# Fitting a minibinder to a Vibrio carrier domain

A methionine in one of the target's loops lies amid a site where hydrophobic side chains are bordered by serines and aspartates. The target is a carrier domain-containing protein from Vibrio, and the binder is a helical miniprotein of 63 residues.

Target sequence: MFLDKDNVEQILLSELKNLGLDDGKINQITSGSDIYSDSGLLDSASLVALIAGLCERIEDEAAQEFDLFSCMDGNFLSHFKNMNTLTDYLVGSLNYA

Starting binder: SPEEIARRLYREVSEDLALYLLEKFRKDRSAKTRARIEKILRKDLDQFPDSEIIRSVLDEVEN

Computed backbone of the complex, before any changes:
Amino acid sequence: MFLDKDNVEQILLSELKNLGLDDGKINQITSGSDIYSDSGLLDSASLVALIAGLCERIEDEAAQEFDLFSCMDGNFLSHFKNMNTLTDYLVGSLNYA
Amino acid sequence: SPEEIARRLYREVSEDLALYLLEKFRKDRSAKTRARIEKILRKDLDQFPDSEIIRSVLDEVEN
């Protein structure tokens, strides 16, 4: 099953809600606020939880292994800066993996 | 500097990931889970060899 950008965005928003972010923070993220950066809305523990939830949800919906922790490095984390960079990264990873 | 900020953020995630993986390992000690966790932790320890947190978790997972 292919996941397009809209599906990936809905998965991301759902997982952000599962972390306990309120609607105000969700709205900030959809408006372009940073997710993970020196001024981002998530701390490192919340980012780990987000990545774990994304991997689990995407594996279920795409019926393929999707393990972001195995490829994590310093450059990898730049994809988690904001919603657009993360969504583009996830769509690209699913379509060209 | 931007590089120092990025490396600090990477270290913080790597150490919190180690703690997350330890809790996962404590609840599922299967060989598959152990092998995956060891692979991730060794990669991150190579990047942060002075991390007592990552080393301690890897030691527990291996023993």

All structures and outcomes here are computed, not measured. Each mutant is made from the best design so far and compared with it. Substituted residues belong to the binder, and the residues they touch belong to the target.

## The edges of the interface

Problem: Binder Asp46, on helix 2, has no steady target contact. Indicate whether D46K raises, lowers, or preserves predicted binding.

Solution: It preserves it, and is not kept. Lysine finds no partner either, which probably explains why reversing the charge matters little.

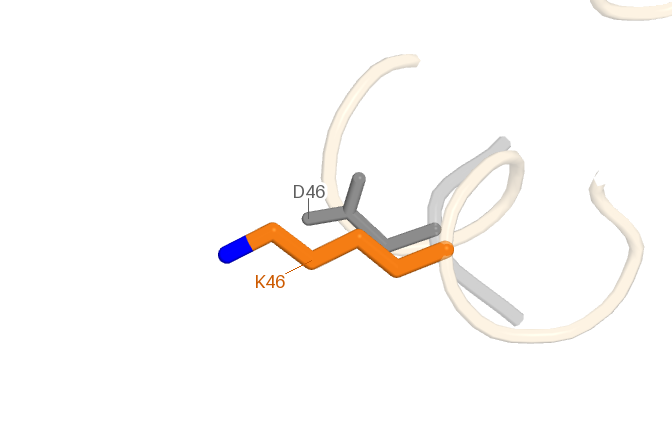
D46K has no target residue near enough to draw; close-ups show old side chains in gray, new ones in orange and target residues in blue. Each close-up shows one of several predicted models, with close polar atoms joined by dashes; the text goes by what most predictions agree on, which may be fewer bonds.

Problem: Binder Glu12, on helix 1, grazes target Tyr36 and Ser44. True or false: E12T changes predicted binding very little.

Solution: False; it deteriorates sharply. Threonine grazes only Ser44, too small a change to explain the drop. Losing the charge or putting a beta-branched residue in the helix may contribute.

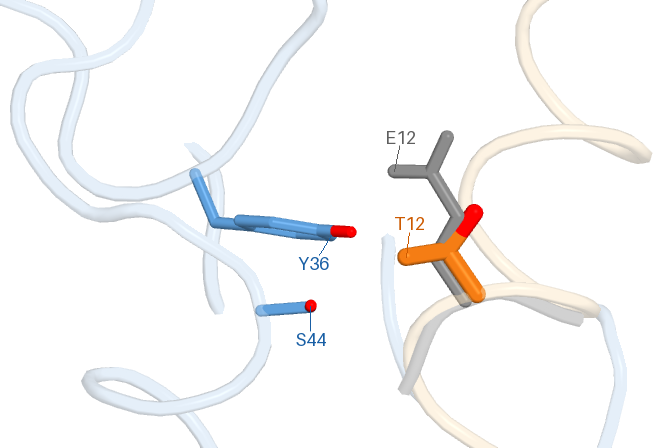
E12T beside target Tyr36 and Ser44.

Problem: Binder Arg36, on helix 2, forms a salt bridge with target Asp67. What does R36Y do to predicted affinity?

Solution: It raises it, and R36Y is carried forward. Tyrosine both hydrogen-bonds to Asp67 and rests against it, perhaps a firmer fit than flexible arginine offers. Binder Arg8 also gains a salt bridge with target Asp38.

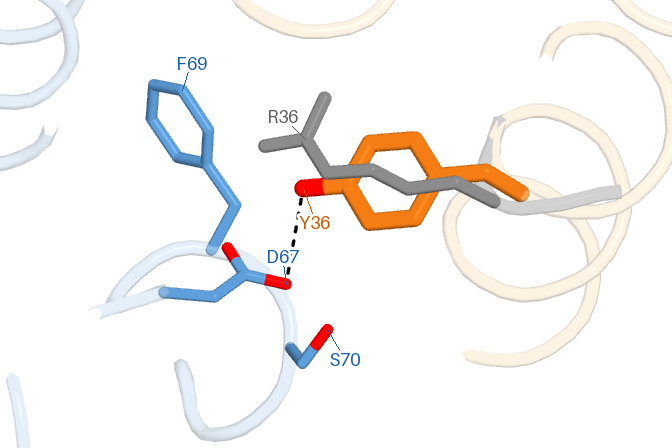
R36Y with target Asp67, Phe69 and Ser70.

## The face of helix 1

Problem: Binder Tyr10 lies against target Asp73, Gly74 and Leu77. What happens to predicted binding in the Y10P mutant?

Solution: It likely goes down. Proline keeps only Leu77, and binder Leu9 loses its backbone hydrogen bond to target Tyr36 while gaining contact with Met72 and Asp73. Proline probably distorts the helix as well as removing the ring.

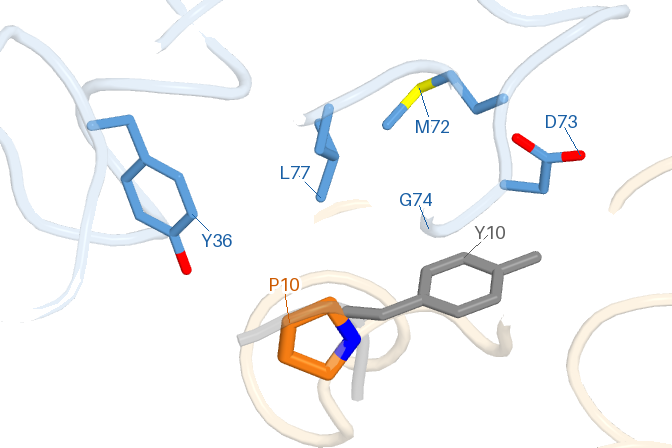
Y10P near target Asp73, Gly74 and Leu77.

Problem: Binder Glu12 grazes target Tyr36 and Ser44, Asp16 hydrogen-bonds to Ser44 and the Ala45 backbone, and Tyr20 touches Val48 and Ala52. In what direction, if any, would E12K, D16E and Y20W move predicted binding?

Solution: Downward. Lysine remains peripheral and tryptophan adds target Phe69, but the longer glutamate loses both hydrogen bonds. That loss is a plausible cause, though this mutant cannot isolate it.

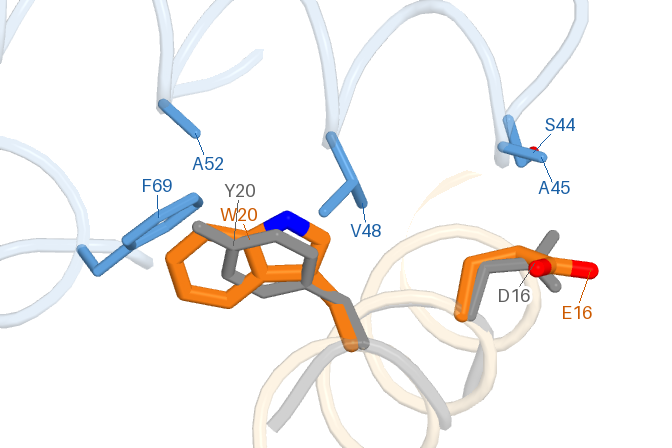
D16E and Y20W with target Ser44, Ala45, Val48, Ala52 and Phe69.

Problem: Binder Asp16 sits against target Ser44 and Ala45, hydrogen-bonding to both. Indicate whether D16F raises, lowers, or preserves predicted binding.

Solution: It lowers it greatly. Phenylalanine touches both residues but bonds to neither. Binder Glu12 picks up a bond to Ser44, while Ile5, Arg8 and Leu9 lose interactions with the target's Tyr36–Asp38 loop. This spot seems to need a precisely placed hydrogen-bond acceptor.

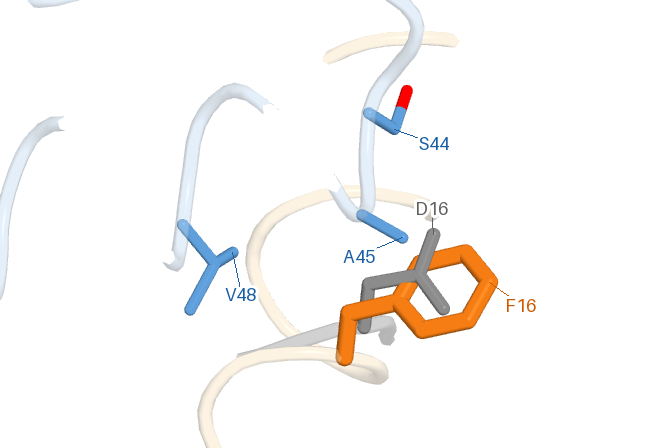
D16F against target Ser44, Ala45 and Val48.

Problem: Binder Leu9 touches target Tyr36 and Ser37, Asp16 bonds to Ser44 and Ala45, and Lys43, on helix 2, bonds to the Met72 backbone. True or false: combining L9M, D16S and K43W changes predicted binding very little.

Solution: False; it deteriorates. Methionine adds target Asp38, serine keeps Ser44 but loses Ala45, and tryptophan trades the hydrogen bond for packing against Met72. Losing Ala45 may matter, but the effects cannot be separated.

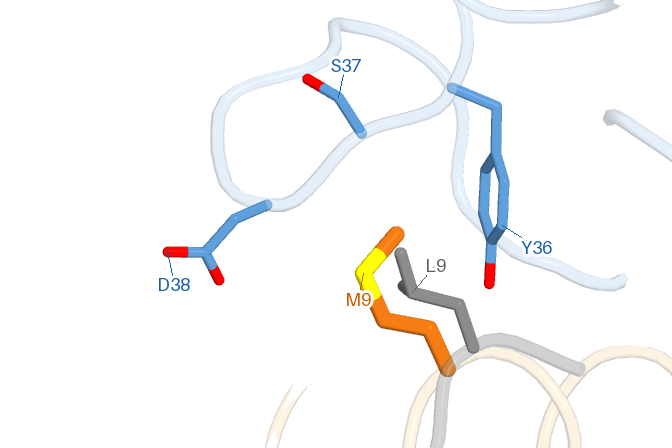
L9M with target Tyr36, Ser37 and Asp38.

Problem: Binder Glu12 only brushes target Tyr36 and Ser44. What does E12D do to predicted affinity?

Solution: It raises it, and E12D is kept. Aspartate brushes the same residues, and the salt bridge from binder Arg8 disappears, so the contacts do not explain the gain. Unlike threonine, aspartate retains the negative charge.

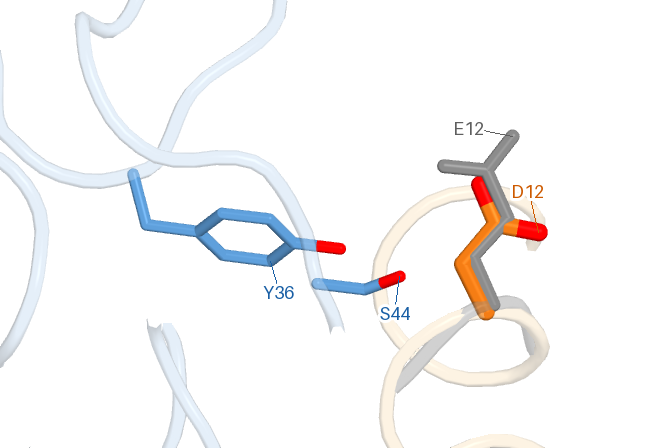
E12D beside target Tyr36 and Ser44.

## The Tyr36 loop and the hydrophobic patch of the target

Problem: Binder Leu9 packs against target Tyr36 and Ser37, with a backbone hydrogen bond to Tyr36. What happens to predicted binding in the L9Q mutant?

Solution: It likely falls. Glutamine still touches Tyr36 and bonds to target Asp38, but loses Ser37 and the backbone bond. A polar side chain probably suits the neighboring aromatic ring less well.

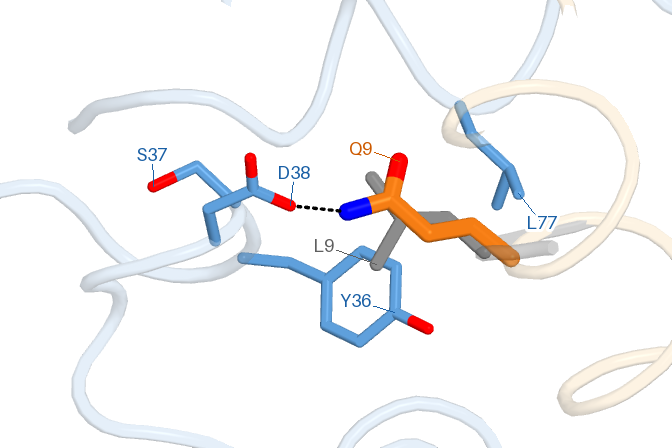
L9Q among target Tyr36, Ser37, Asp38 and Leu77.

Problem: Binder Leu9 meets target Tyr36 and Ser37, Ser14 grazes Met72, and the binder's own Tyr36 bonds to Asp67. In what direction, if any, would L9F, S14A and Y36K move predicted binding?

Solution: Steeply downward. Phenylalanine keeps leucine's contacts and adds target Asp38, which binder Ile5 loses. Alanine has no steady contact, and lysine leaves Asp67 for a salt bridge with target Glu65. Crowding at position 9 and the loss of Asp67 are both possible causes.

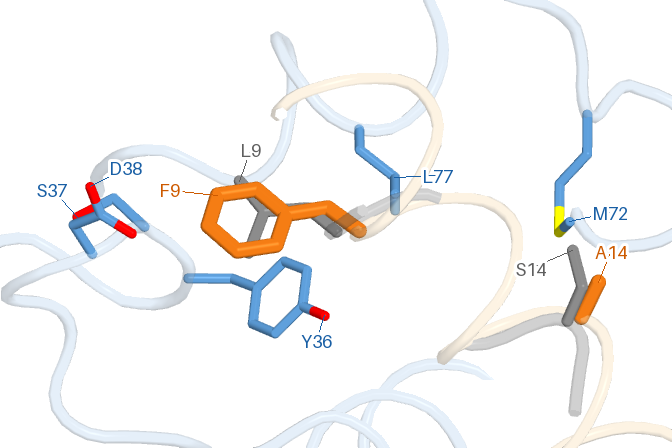
L9F and S14A near target Tyr36, Ser37, Asp38, Met72 and Leu77.

Problem: Binder Leu9 rests on target Tyr36 and Ser37. Indicate whether L9A raises, lowers, or preserves predicted binding.

Solution: It lowers it greatly. Alanine merely grazes target Tyr36 and Leu77, the backbone bond goes, and binder Ile5 loses Asp38. A methyl group seems too small to fill the space.

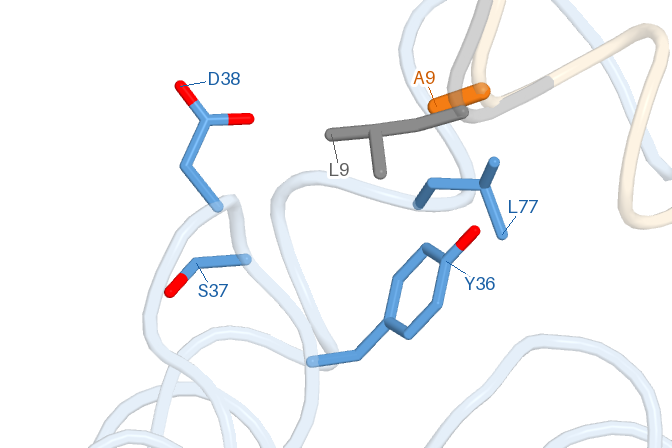
L9A among target Tyr36, Ser37, Asp38 and Leu77.

Problem: Binder Leu17 touches target Val48, Phe69 and Met72, Tyr20 touches Val48 and Ala52, and Ile40, on helix 2, touches Phe69. True or false: combining L17I, Y20W and I40L changes predicted binding very little.

Solution: False; it deteriorates. All three keep their partners and tryptophan adds Phe69, though binder Val13 loses Met72. The contacts give no clear cause; side-chain shape may matter alongside hydrophobicity.

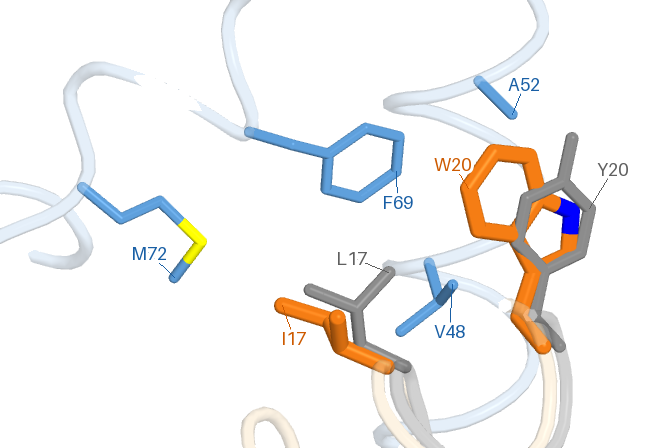
L17I and Y20W with target Val48, Ala52, Phe69 and Met72.

Problem: Binder Leu9 lies against target Tyr36 and Ser37. What does L9W do to predicted affinity?

Solution: It lowers it sharply. Tryptophan adds target Asp38 but loses the backbone bond, while binder Val13 and Leu17 lose Met72. The bulky ring may shift the helix. Together with alanine and glutamine, this suggests a need for a medium-sized nonpolar residue.

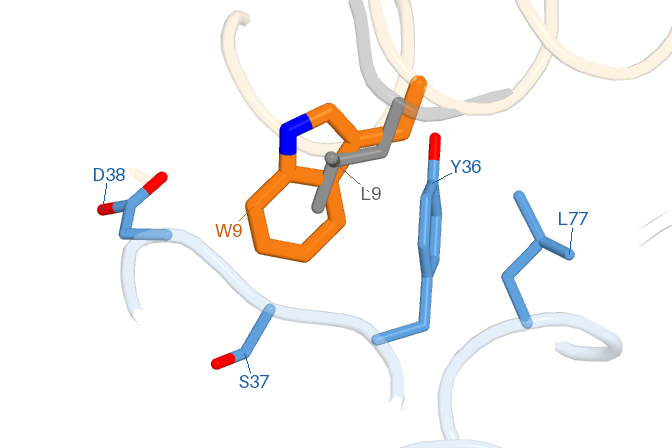
L9W among target Tyr36, Ser37, Asp38 and Leu77.

## The Met72 loop of the target and its surroundings

Problem: Binder Tyr10 touches target Asp73, Gly74 and Leu77, binder Tyr36 bonds to Asp67, and Asp46 has no steady partner. What happens to predicted binding with Y10F, Y36R and D46A?

Solution: It likely goes down. Phenylalanine keeps the same contacts, arginine restores the salt bridge with Asp67, and alanine stays clear of the target. Undoing R36Y plausibly contributes, since that substitution helped alone.

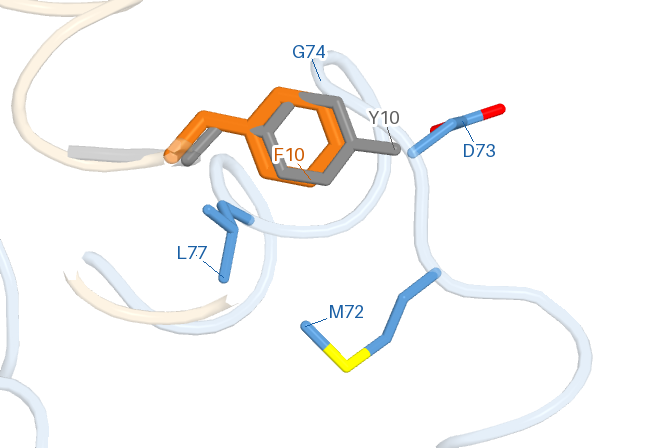
Y10F with target Met72, Asp73, Gly74 and Leu77.

Problem: Binder Leu17 touches target Val48, Phe69 and Met72, binder Tyr36 bonds to Asp67, and Ile40 touches Phe69. In what direction, if any, would L17F, Y36D and I40V move predicted binding?

Solution: Far downward. Phenylalanine keeps its partners, but aspartate and valine have no steady contact, and binder Lys43 loses its bond to Met72. Repulsion from Asp67 and valine's shorter reach may jointly loosen helix 2.

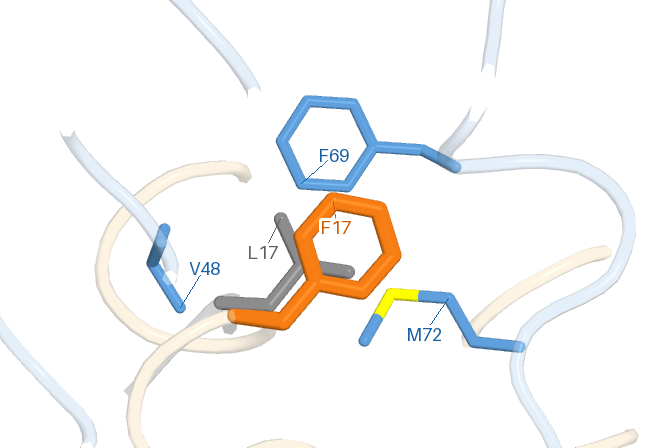
L17F against target Val48, Phe69 and Met72.

Problem: Binder Val13 touches target Tyr36, Ser44, Met72 and Leu77, Asp16 bonds to Ser44 and Ala45, and Leu17 touches Val48, Phe69 and Met72. Indicate whether V13F, D16L and L17M together raise, lower, or preserve predicted binding.

Solution: They lower it greatly, and the binder cannot be placed reliably, so its contacts are unknown. Phenylalanine may overfill valine's space, and leucine cannot make aspartate's hydrogen bonds.

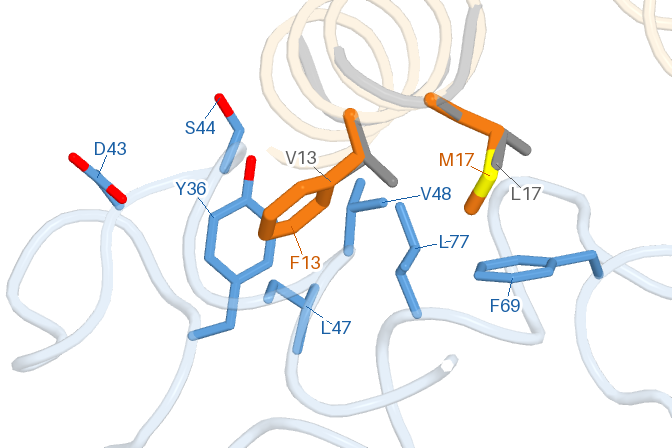
V13F and L17M laid onto the earlier design's pose, near target Tyr36, Ser44, Val48, Phe69 and Leu77.

Problem: Binder Leu9 touches target Tyr36 and Ser37, Tyr10 touches Asp73, Gly74 and Leu77, and Ile40 touches Phe69. True or false: combining L9M, Y10E and I40V changes predicted binding very little.

Solution: False; it deteriorates. Methionine adds target Asp38, glutamate keeps only Leu77, and valine just brushes Phe69 and Ser70. Thinner packing and a negative charge near Asp73 could both contribute.

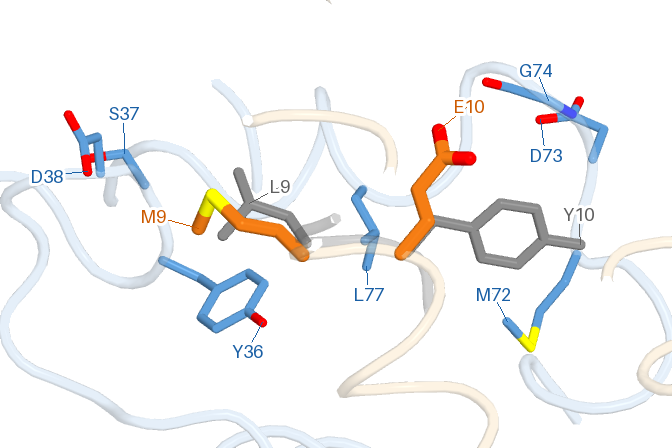
L9M and Y10E near target Tyr36, Asp38, Asp73, Gly74 and Leu77.

Problem: Binder Lys43 bonds to the target's Met72 backbone, while binder Ala6 and Asp44 have no steady contacts. What do A6E, K43W and D44N do to predicted affinity?

Solution: They raise it, and all three are kept. Tryptophan lies against Met72 and Asp73, asparagine grazes Met72, and glutamate finds no partner. Binder Tyr10 gains Met72 and a bond to the Asp73 backbone. Fuller coverage of this loop may help, but K43W is never tested alone and also appears in an earlier mutant that fares worse.

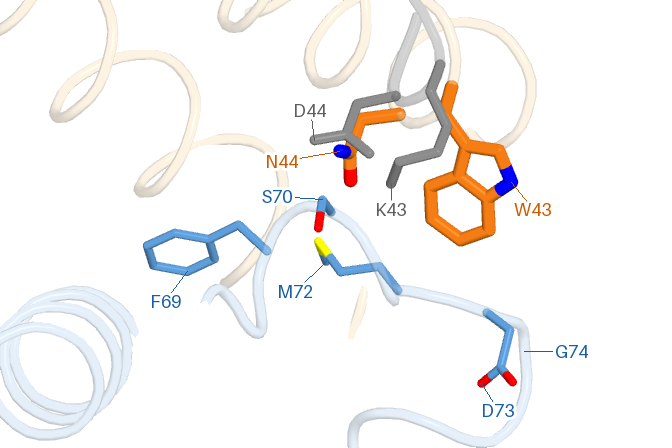
K43W and D44N beside target Phe69, Ser70, Met72, Asp73 and Gly74.

Problem: Binder Ile5, early in helix 1, touches target Asp38. What happens to predicted binding in the I5V mutant?

Solution: It likely stays put, and Ile5 remains. Valine keeps the contact, suggesting that the extra carbon contributes little.

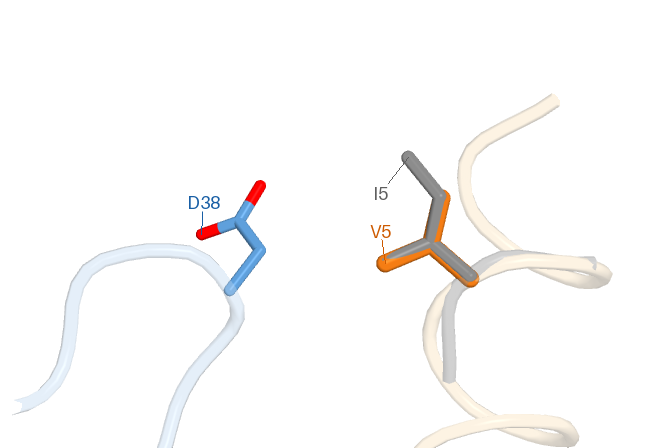
I5V beside target Asp38.

## What this target wants

The best design overall carries A6E, E12D, R36Y, K43W and D44N. It is predicted to bind far better than the starting design, with a confidently modelled interface.

Final binder: SPEEIERRLYRDVSEDLALYLLEKFRKDRSAKTRAYIEKILRWNLDQFPDSEIIRSVLDEVEN

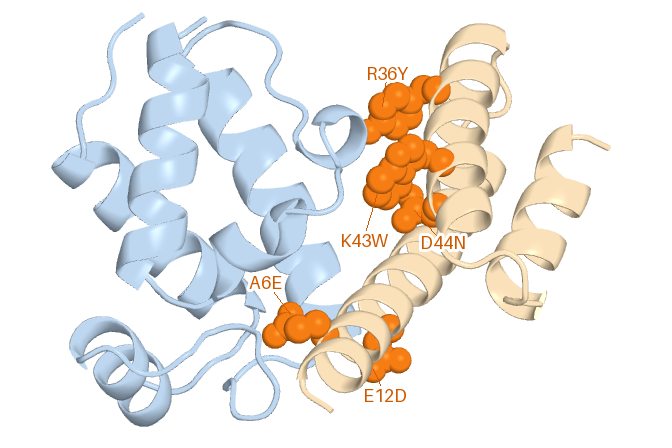
The final complex, with the target pale blue, the binder pale orange and side chains that differ from the start as orange spheres.

On binder helix 1, the predictions favor leucine at position 9 against target Tyr36, tyrosine at 10 against the Met72 loop and Leu77, and aspartate at 16, bonding to Ser44 and the Ala45 backbone. Binder Val13, Leu17 and Tyr20 complete the packing across target Leu77, Val48, Phe69 and Ala52, though they are varied only in combinations. Position 12 does best as aspartate, for reasons the contacts leave open.

On binder helix 2, they favor tyrosine at 36 for target Asp67 and, less certainly, isoleucine at 40 for Phe69 and tryptophan at 43 for Met72 and Asp73. Binder positions 5 and 46 tolerate the single substitutions tried.

The predictions argue against tiny, polar or very bulky side chains at binder position 9, proline at 10, threonine at 12, and replacements at 16 that give up aspartate's hydrogen bonds.